The target is a LysR family transcriptional regulator from Enterobacterales, and the binder is a nanobody, each numbered sequentially along the chain shown.

Target: MISGFKKIDAFVAVVESGSFEGASIRLNVTASAVSLRVRSLEIELGFKLITRKRPCELTAAGASIYRHALQLQEIKTNMQKALAPFLVTPDKGA

Starting nanobody, the first baseline: DVQLQESGGGLVQAGGSLRLSCAASGSSLFEMVVGWWRQAPGKEREFVARIWNSASESLADSVKGRFTISIDSAENTLALQMNRLKPEDTAVYYCFAVGSGTYWGQGTQVTVSS

Backbone model:
Amino acid sequence: MISGFKKIDAFVAVVESGSFEGASIRLNVTASAVSLRVRSLEIELGFKLITRKRPCELTAAGASIYRHALQLQEIKTNMQKALAPFLVTPDKGA
Amino acid sequence: DVQLQESGGGLVQAGGSLRLSCAASGSSLFEMVVGWWRQAPGKEREFVARIWNSASESLADSVKGRFTISIDSAENTLALQMNRLKPEDTAVYYCFAVGSGTYWGQGTQVTVSS
């Protein structure tokens, strides 16, 4: 499993649920964990990405990276799919 | 600046279908993350669906299997096909687009009678 994507997942989940609580349910973690992951991403990037409003809204910086966050999630999924056959015997049929 | 205008809302009986459209000017929808949120009376806005790059989509669990989201790049329009509508789908539906900023339409009313 590729680690280090938890912060991106938390960011997308908040954007697409409108709240840290909604994101926590989607990710099956605590709302505090979601908040810490988003804040850690913001510190790493040097910009606020999400307002703390109802619903949570993208900042200008958040909007500019949202598409890129979605690309990272797809790349992670595609890498996992590409590696799935190697978790079983190669060339084994059904 | 991107401007978004929804259309296609209206009154429909439960079990019926409705197609919402969102026309954009000022930028190509294909280059943005675009989708729909809705707001029922007395409730907070609720995510419905988004699509990116005409292929990457996310839909709320409550609408999966019933709603389809698509972009028509030639017309620069976003569509939401809503099938098997339920009274709980009654809401104002807002088109949104995220590129360099976040843009919203004015909303279109969808009312589903039982």
């Amino acid at each position: 499993m590729i680690s280090g994507f938890k912060k991106i997942d938390a960011f997308v989940a908040v954007v697409e649920s409108g709240s840290f609580e909604g994101a926590s349910i989607r990710l099956n973690v605590t709302a505090s964990a979601v908040s810490l992951r988003v804040r850690s991403l913001e510190i790493e990037l040097g910009f606020k990405l999400i307002t703390r409003k109802r619903p949570c809204e993208l900042t200008a910086a958040g909007a500019s990276i949202y598409r890129h966050a979605l690309q990272l999630q797809e790349i992670k999924t595609n890498m996992q799919k590409a590696l799935a056959p190697f978790l079983v015997t190669p060339d084994k049929g059904a | 600046d991107v401007q978004l205008q929804e259309s296609g809302g209206g009154l429909v009986q439960a079990g019926g279908s409705l197609r919402l459209s969102c026309a954009a000017s000022g930028s190509s929808l294909f280059e943005m993350v675009v989708g729909w949120w809705r707001q029922a009376p007395g409730k907070e806005r609720e995510f419905v669906a988004r699509i990116w790059n005409s292929a990457s989509e996310s839909l709320a669990d409550s609408v999966k299997g019933r709603f389809t989201i698509s972009i028509d790049s030639a017309e620069n329009t976003l569509a939401l096909q809503m099938n098997r509508l339920k009274p709980e789908d009654t809401a104002v539906y807002y088109c949104f687009a995220v590129g360099s900023g976040t843009y919203w339409g004015q909303g279109t009313q969808v009312t589903v009678s039982s």

Every structure here is modelled, and every outcome is a computed shift in binding that no experiment has checked.

What happens if arginine 50 to glutamate, glycine 99 to lysine and serine 100 to glycine are made together? Arg50, in CDR2, packs on the target's Glu16 and Leu70 and forms a salt bridge with Glu16. Gly99 and Ser100, in CDR3, only graze the target's helix around Ala60, Ala63 and Ser64.

This mutant is predicted to be severely harmful, and the baseline stays. The model finds no reliable placement, so new contacts cannot be read. Glutamate probably repels Glu16, though the three substitutions are not separated.

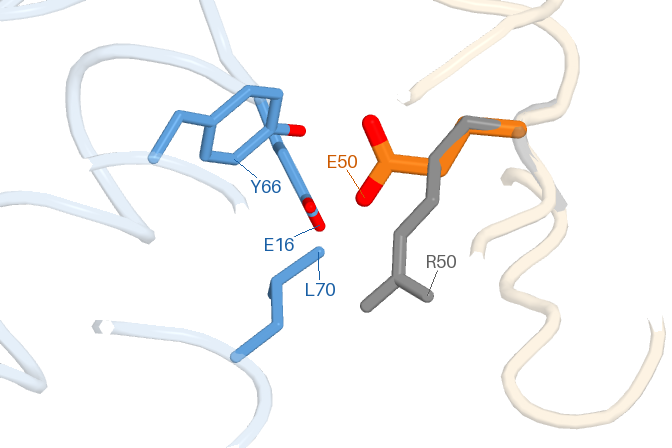
Arginine 50 to glutamate, laid onto the earlier design's pose, with the old side chain gray, the new one orange and the target's Glu16, Tyr66 and Leu70 blue. In every panel, a dashed line is a polar contact in that particular model; the discussion ignores those that don't recur across predictions.

Could aromatic side chains do better? The next mutant combines arginine 50 to tryptophan, serine 58 to tyrosine and glycine 99 to phenylalanine. Arg50 has its salt bridge, Ser58 in CDR2 hydrogen-bonds to the target's Glu16, and Gly99 lightly meets Ala63 and Ser64.

The combination is predicted to be highly damaging, so the baseline is unchanged. Again the modelled complex is too uncertain to show contacts. Tryptophan has no positive charge to offer Glu16, which may be part of the cost.

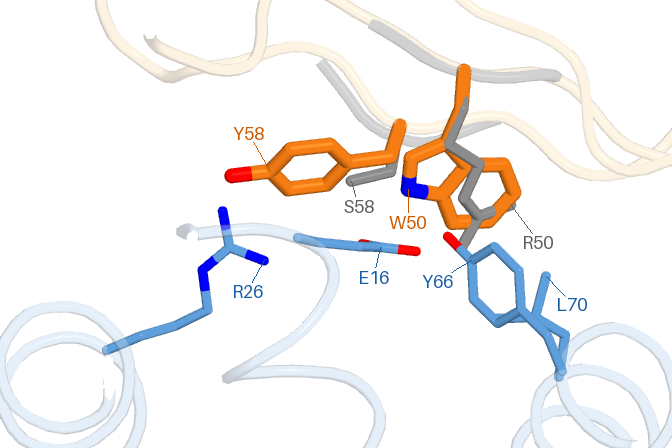
Arginine 50 to tryptophan and serine 58 to tyrosine, laid onto the earlier design's pose, with the target's Glu16, Arg26, Tyr66 and Leu70.

What do two neighboring CDR2 substitutions do: serine 56 to asparagine and glutamate 57 to isoleucine? Ser56 makes slight contact with the target's Glu74, and Glu57 has no lasting contact.

The pair is predicted to be advantageous, and both substitutions enter the baseline. Asn56 lightly touches Leu70 as well as Glu74, while Ile57 still makes no steady contact. The hydrogen bond from the backbone of the binder's Glu31 to the target's Arg67 disappears from this model. These contacts don't explain the gain, and the pair cannot be split.

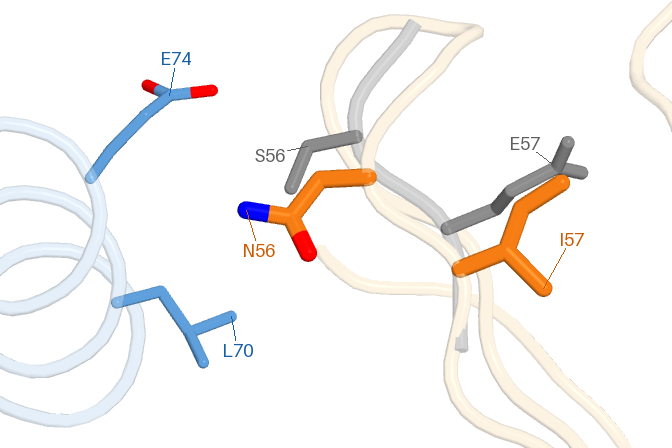
Serine 56 to asparagine and glutamate 57 to isoleucine, with the target's Leu70 and Glu74.

Does CDR2 need its large aromatic ring at position 52? Tryptophan 52 to leucine is tried alone. Trp52 packs on the target's Arg67, Leu70 and Gln71, all on one helix.

The substitution is predicted to be helpful, and Leu52 joins the baseline. It still packs on Arg67 and Leu70 but gives up Gln71. A likely reason is that leucine keeps a nonpolar surface against Leu70 with less bulk.

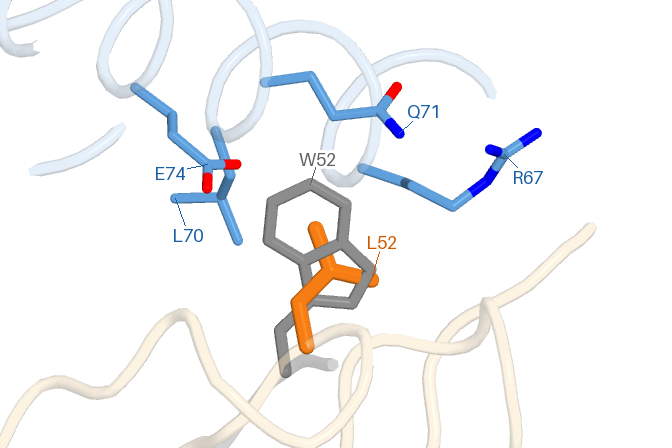
Tryptophan 52 to leucine, with the target's Arg67, Leu70, Gln71 and Glu74.

Is there room for more bulk nearby? This mutant carries asparagine 56 to tryptophan, valine 98 to leucine and serine 100 to tryptophan. In the baseline, the Asn56 side chain hydrogen-bonds to the backbone of the target's Leu70. Val98, in CDR3, packs on Leu58, Ala63 and Tyr66, and Ser100 brushes Ala60, Ala63 and Ser64.

The answer is predicted to be strongly harmful, and the baseline stands. No dependable pose emerges. Two tryptophans may simply be too large for this surface, but the model cannot say which substitution matters most.

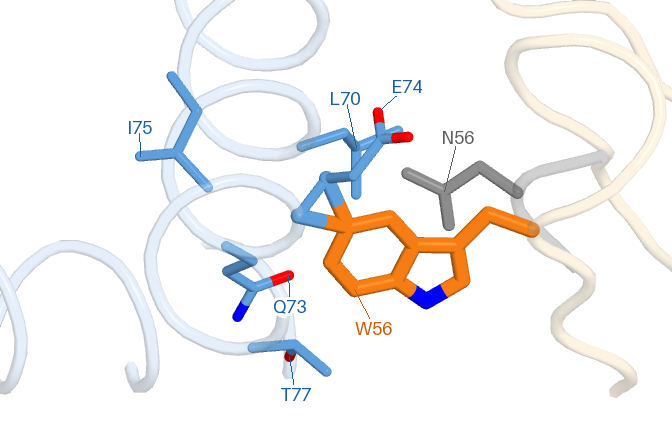
Asparagine 56 to tryptophan, with the target's Leu70, Gln73, Glu74, Ile75 and Thr77.

What if rings are added at the edges instead, with glutamate 31 to tyrosine in CDR1 and threonine 102 to phenylalanine in CDR3? Glu31 uses its backbone to hydrogen-bond to the target's Arg67, and Thr102 has faint contact with Leu58 and Ala63.

Together they are predicted to be very damaging, so neither is kept. Yet Tyr31 retains the backbone hydrogen bond, and Phe102 packs on Leu58. The visible contacts do not account for so large a loss.

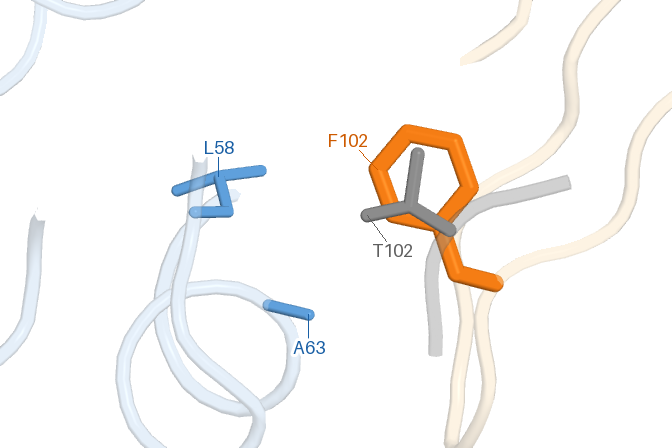
Threonine 102 to phenylalanine, with the target's Leu58 and Ala63.

Can position 52 carry a negative charge? Leucine 52 to glutamate is paired with glycine 101 to tyrosine. Leu52 packs on the target's Arg67 and Leu70; Gly101, in CDR3, just reaches Ala63.

The pair is predicted to be severely harmful, and the baseline remains. The complex cannot be placed with confidence. Glutamate could attract Arg67, but it puts a charge beside nonpolar Leu70, a plausible cost that the added tyrosine leaves unproven.

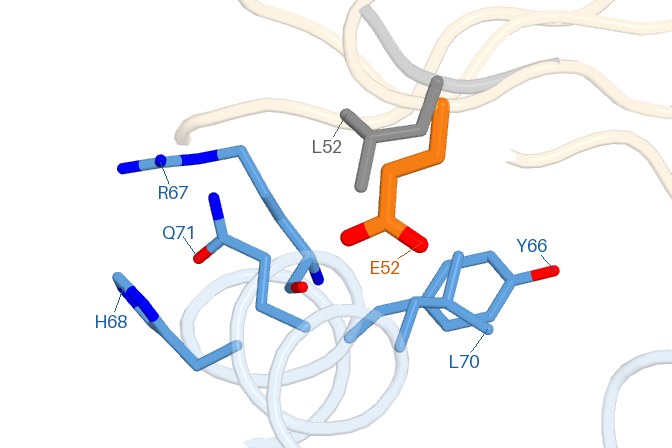
Leucine 52 to glutamate, laid onto the earlier design's pose, with the target's Tyr66, Arg67, His68, Leu70 and Gln71.

How does CDR1 respond to valine 33 to proline, made alone? Val33 packs on the target's Tyr66, Arg67 and Leu70.

This one is predicted to be harmless: there is essentially no change, and valine stays in the baseline. Pro33 packs on the same three residues, probably because it too is compact and nonpolar.

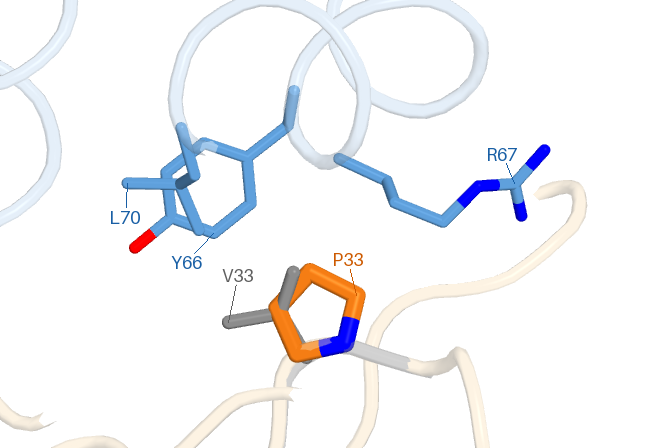
Valine 33 to proline, with the target's Tyr66, Arg67 and Leu70.

Would a positive charge suit position 52? Leucine 52 to lysine is the only substitution, replacing a side chain that packs on the target's Arg67 and Leu70.

It is predicted to be drastically damaging, and Leu52 stays. The model offers no trustworthy contacts for lysine. Its charge has the same sign as that of Arg67 and is poorly matched to Leu70, which likely explains the loss.

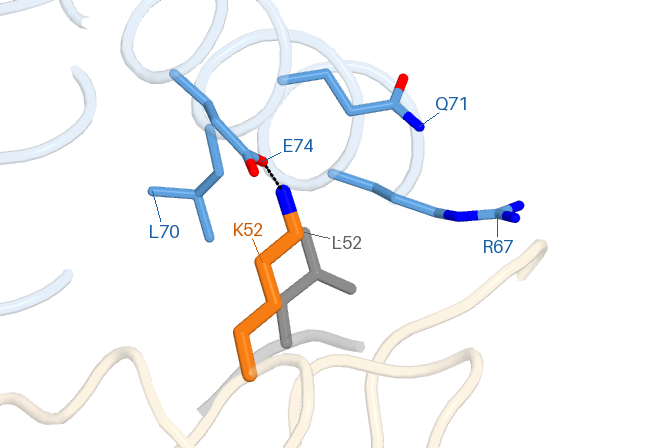
Leucine 52 to lysine, with the target's Arg67, Leu70, Gln71 and Glu74.

Is a longer version of the same side chain any better? Asparagine 56 to glutamine keeps the amide group, which in the baseline hydrogen-bonds to the backbone of the target's Leu70.

The substitution is predicted to be harmful, plainly though not drastically, and Asn56 is retained. Gln56 keeps that hydrogen bond and even packs on Leu70, so the contacts do not explain the result. The extra length and flexibility may carry a cost.

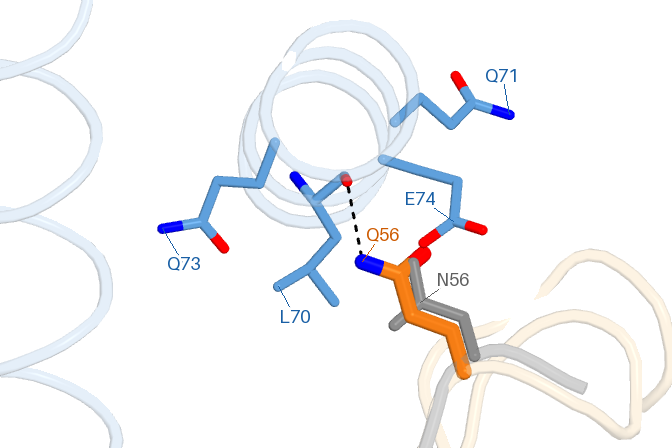
Asparagine 56 to glutamine, with the target's Leu70, Gln71, Gln73 and Glu74.

What follows from valine 33 to glutamate, asparagine 53 to leucine and glycine 99 to leucine in one mutant? Val33 packs on the target's Tyr66, Arg67 and Leu70, Asn53 in CDR2 skims Gln71, and Gly99 skims Ala63 and Ser64.

The trio is predicted to be extremely harmful; the baseline holds. No pose is clear enough to interpret. A charged Glu33 would fit poorly against Leu70, but the two added leucines could also contribute.

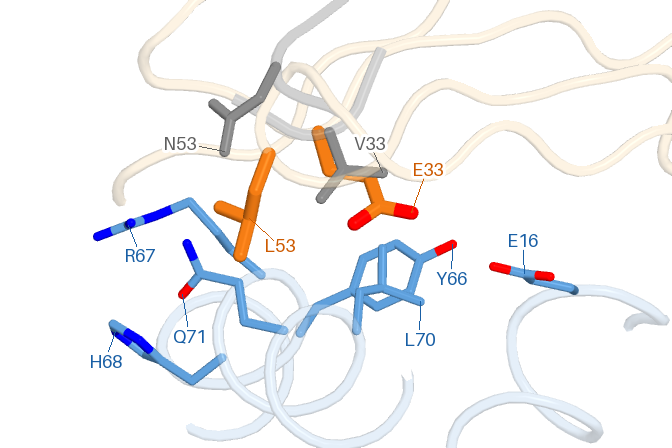
Valine 33 to glutamate and asparagine 53 to leucine, laid onto the earlier design's pose, with the target's Glu16, Tyr66, Arg67, His68, Leu70 and Gln71.

Can arginines win new salt bridges? The mutant has glutamate 31 to aspartate, leucine 52 to arginine and serine 58 to arginine. Glu31 makes its backbone hydrogen bond to the target's Arg67, Leu52 packs on Arg67 and Leu70, and Ser58 hydrogen-bonds to Glu16 and Arg26.

It is predicted to be profoundly damaging, and nothing is carried forward. Asp31 keeps its hydrogen bond. Arg52 packs on Leu70 and Gln71 and pairs with Glu74, while Arg58 pairs with Glu16 but sits near like-charged Arg26. The new salt bridges evidently don't compensate in the prediction, and the contacts don't show why.

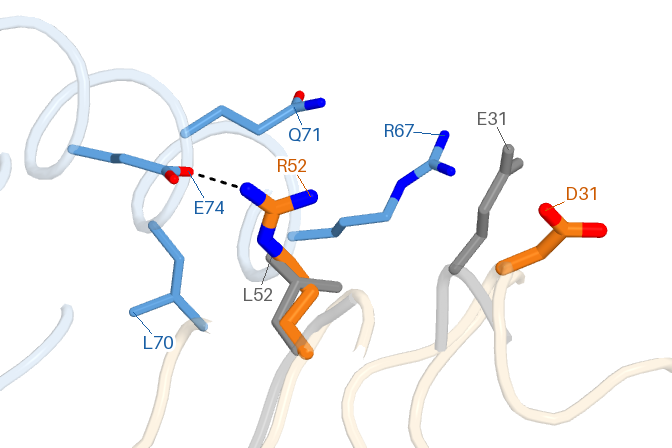
Leucine 52 to arginine and glutamate 31 to aspartate, with the target's Arg67, Leu70, Gln71 and Glu74.

What does Arg50 contribute by itself? Arginine 50 to phenylalanine tests the position alone, removing a side chain that packs on the target's Glu16 and Leu70 and bridges to Glu16.

The substitution is predicted to be intensely harmful, so arginine remains. The modelled pose is unreliable. Phenylalanine can offer Leu70 a nonpolar surface but cannot neutralize Glu16, and that missing charge is the likely problem.

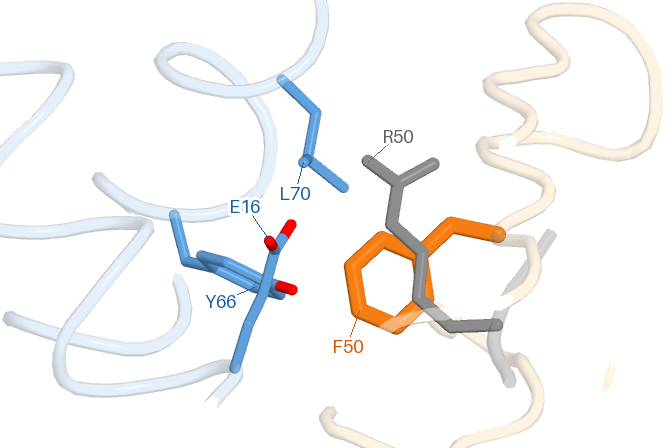
Arginine 50 to phenylalanine, with the target's Glu16, Tyr66 and Leu70.

Is any positive charge enough at position 50? Arginine 50 to lysine comes with asparagine 56 to aspartate. Arg50 holds its salt bridge to the target's Glu16, and Asn56 its hydrogen bond to the backbone of Leu70.

The pair is predicted to be heavily damaging, and the baseline is kept. No settled pose is available. Lysine preserves the positive charge, so charge loss at 50 cannot be the reason; aspartate may suffer from being near Glu74, but the two effects are not isolated.

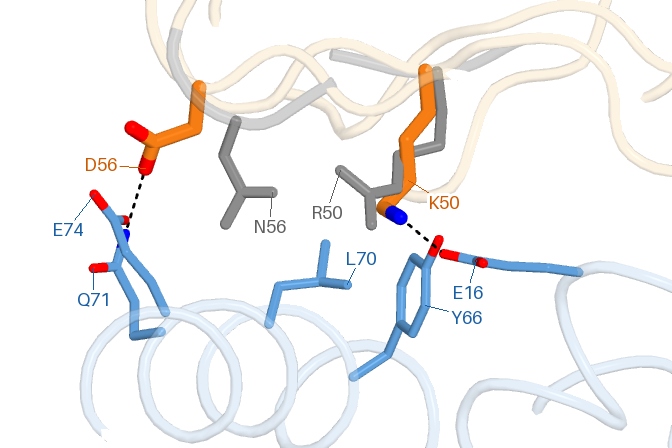
Arginine 50 to lysine and asparagine 56 to aspartate, with the target's Glu16, Tyr66, Leu70, Gln71 and Glu74.

If charge is the trouble at position 52, does an uncharged proline work? Leucine 52 to proline is joined by glycine 99 to asparagine. Leu52 packs on the target's Arg67 and Leu70, and Gly99 barely meets Ala63 and Ser64.

Both together are predicted to be acutely harmful, and both are dropped. The model again gives no firm contacts. Proline is nonpolar but shorter and more rigid than leucine, so it may not fill the same space; Asn99 could equally be at fault.

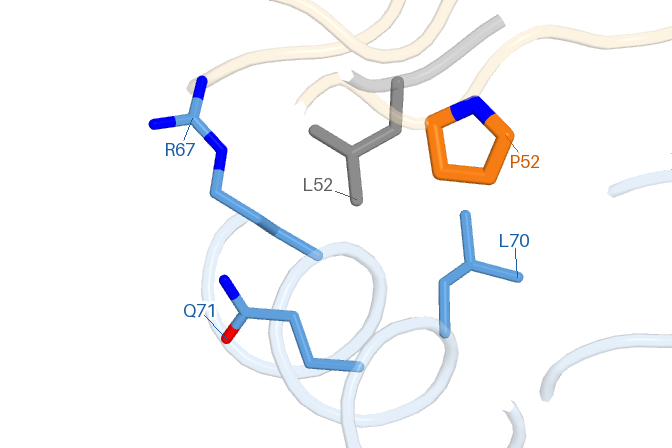
Leucine 52 to proline, with the target's Arg67, Leu70 and Gln71.

How sensitive is CDR3 to one small polar group? Glycine 101 to serine is made alone, where glycine has only a light contact with the target's Ala63.

It is predicted to be tolerated, with virtually no difference, and Gly101 stays in the baseline. Ser101 has the same light contact, and its small size probably lets it fit.

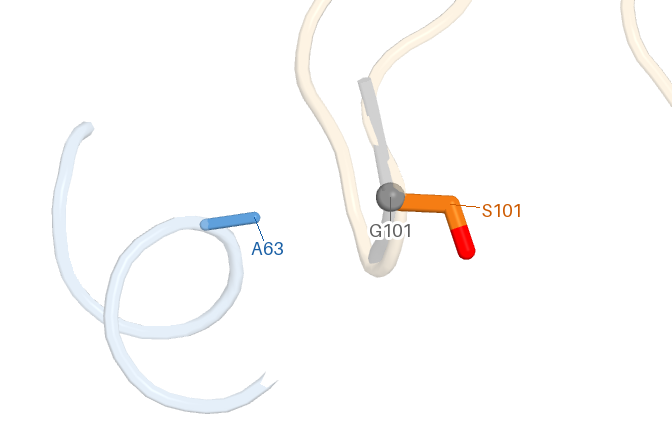
Glycine 101 to serine, with the target's Ala63.

What do asparagine 53 to glycine, serine 58 to lysine and glycine 101 to alanine do together? Asn53 grazes the target's Gln71, Ser58 hydrogen-bonds to Glu16 and Arg26, and Gly101 grazes Ala63.

The mutant is predicted to be advantageous, and all three substitutions enter the baseline. Gly53 loses its steady contact, Lys58 lies near like-charged Arg26, and Ala101 still lightly touches Ala63. Elsewhere, the binder's framework Trp37 now packs on the target's Ser17. The contacts leave the gain largely unexplained, and no single substitution can claim it.

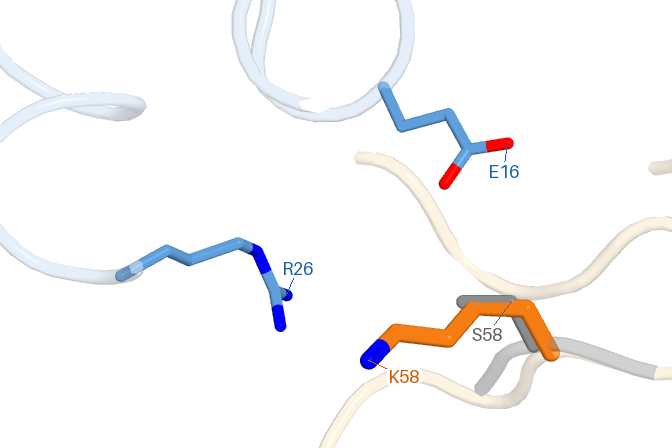
Serine 58 to lysine, with the target's Glu16 and Arg26.

Can slightly larger nonpolar side chains tighten the fit? Valine 33 to leucine is combined with glycine 99 to valine. Val33 packs on the target's Tyr66, Arg67 and Leu70, and Gly99 has slight contact with Ala63 and Ser64.

The pair is predicted to be overwhelmingly damaging, and the baseline survives. No believable pose appears. Both new side chains are bulkier, so crowding is a reasonable guess, without showing which one is responsible.

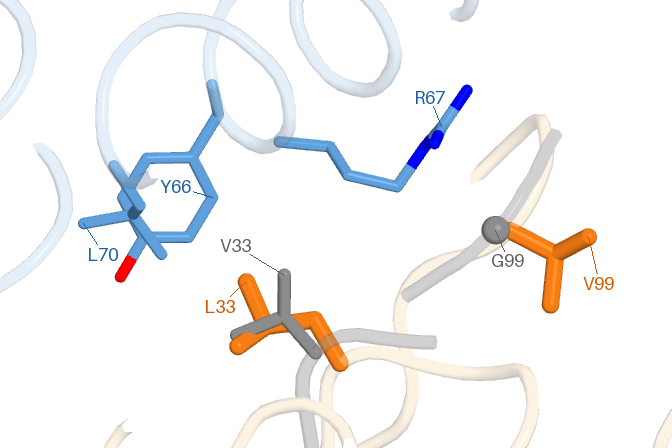
Valine 33 to leucine and glycine 99 to valine, with the target's Tyr66, Arg67 and Leu70.

The last baseline is therefore the overall best. It carries Leu52, Gly53, Asn56, Ile57, Lys58 and Ala101, and its binding is predicted to be far better than that of the starting nanobody.

Final nanobody: DVQLQESGGGLVQAGGSLRLSCAASGSSLFEMVVGWWRQAPGKEREFVARILGSANIKLADSVKGRFTISIDSAENTLALQMNRLKPEDTAVYYCFAVGSATYWGQGTQVTVSS

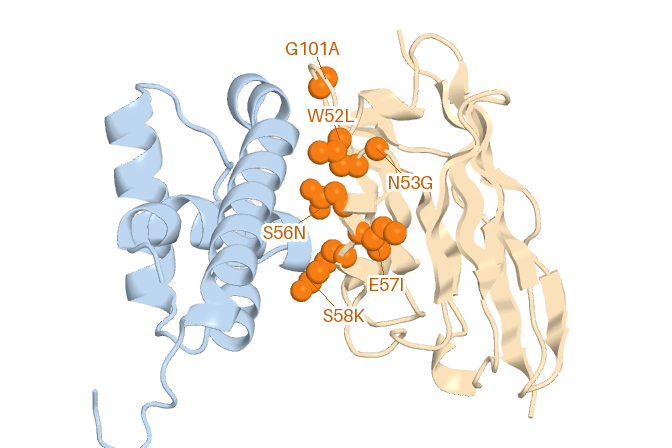
The whole final complex, with the target pale blue, the binder pale orange and the side chains that differ from the start shown as orange spheres.

What does this target want from a binder? The predictions favor arginine at 50, facing the target's Glu16: phenylalanine alone fails there, and lysine fails in company. They favor leucine at 52, against Arg67 and Leu70. Lysine alone is strongly unfavorable at that position, and glutamate, arginine and proline fare badly in combinations. At 33, a compact nonpolar side chain suits Tyr66, Arg67 and Leu70; valine and proline score alike, while glutamate and leucine appear only in failing combinations.

Asparagine is preferred to glutamine at 56. Lys58 belongs to a favorable trio, but its own effect is unknown. In CDR3, Val98 packs on Leu58, Ala63 and Tyr66, and position 101 accepts small side chains. Every replacement of Gly99 sits in a failing mutant, so keeping glycine is prudent rather than proven. The framework also contributes: Glu44 pairs with Arg54, Trp37 and Phe47 pack on Glu16, and Arg45 packs on Pro55, though none of these is tested. Above all, the predictions advise against putting a charge at 52 or giving up the positive charge at 50, and they warn that an added contact does not guarantee a better design.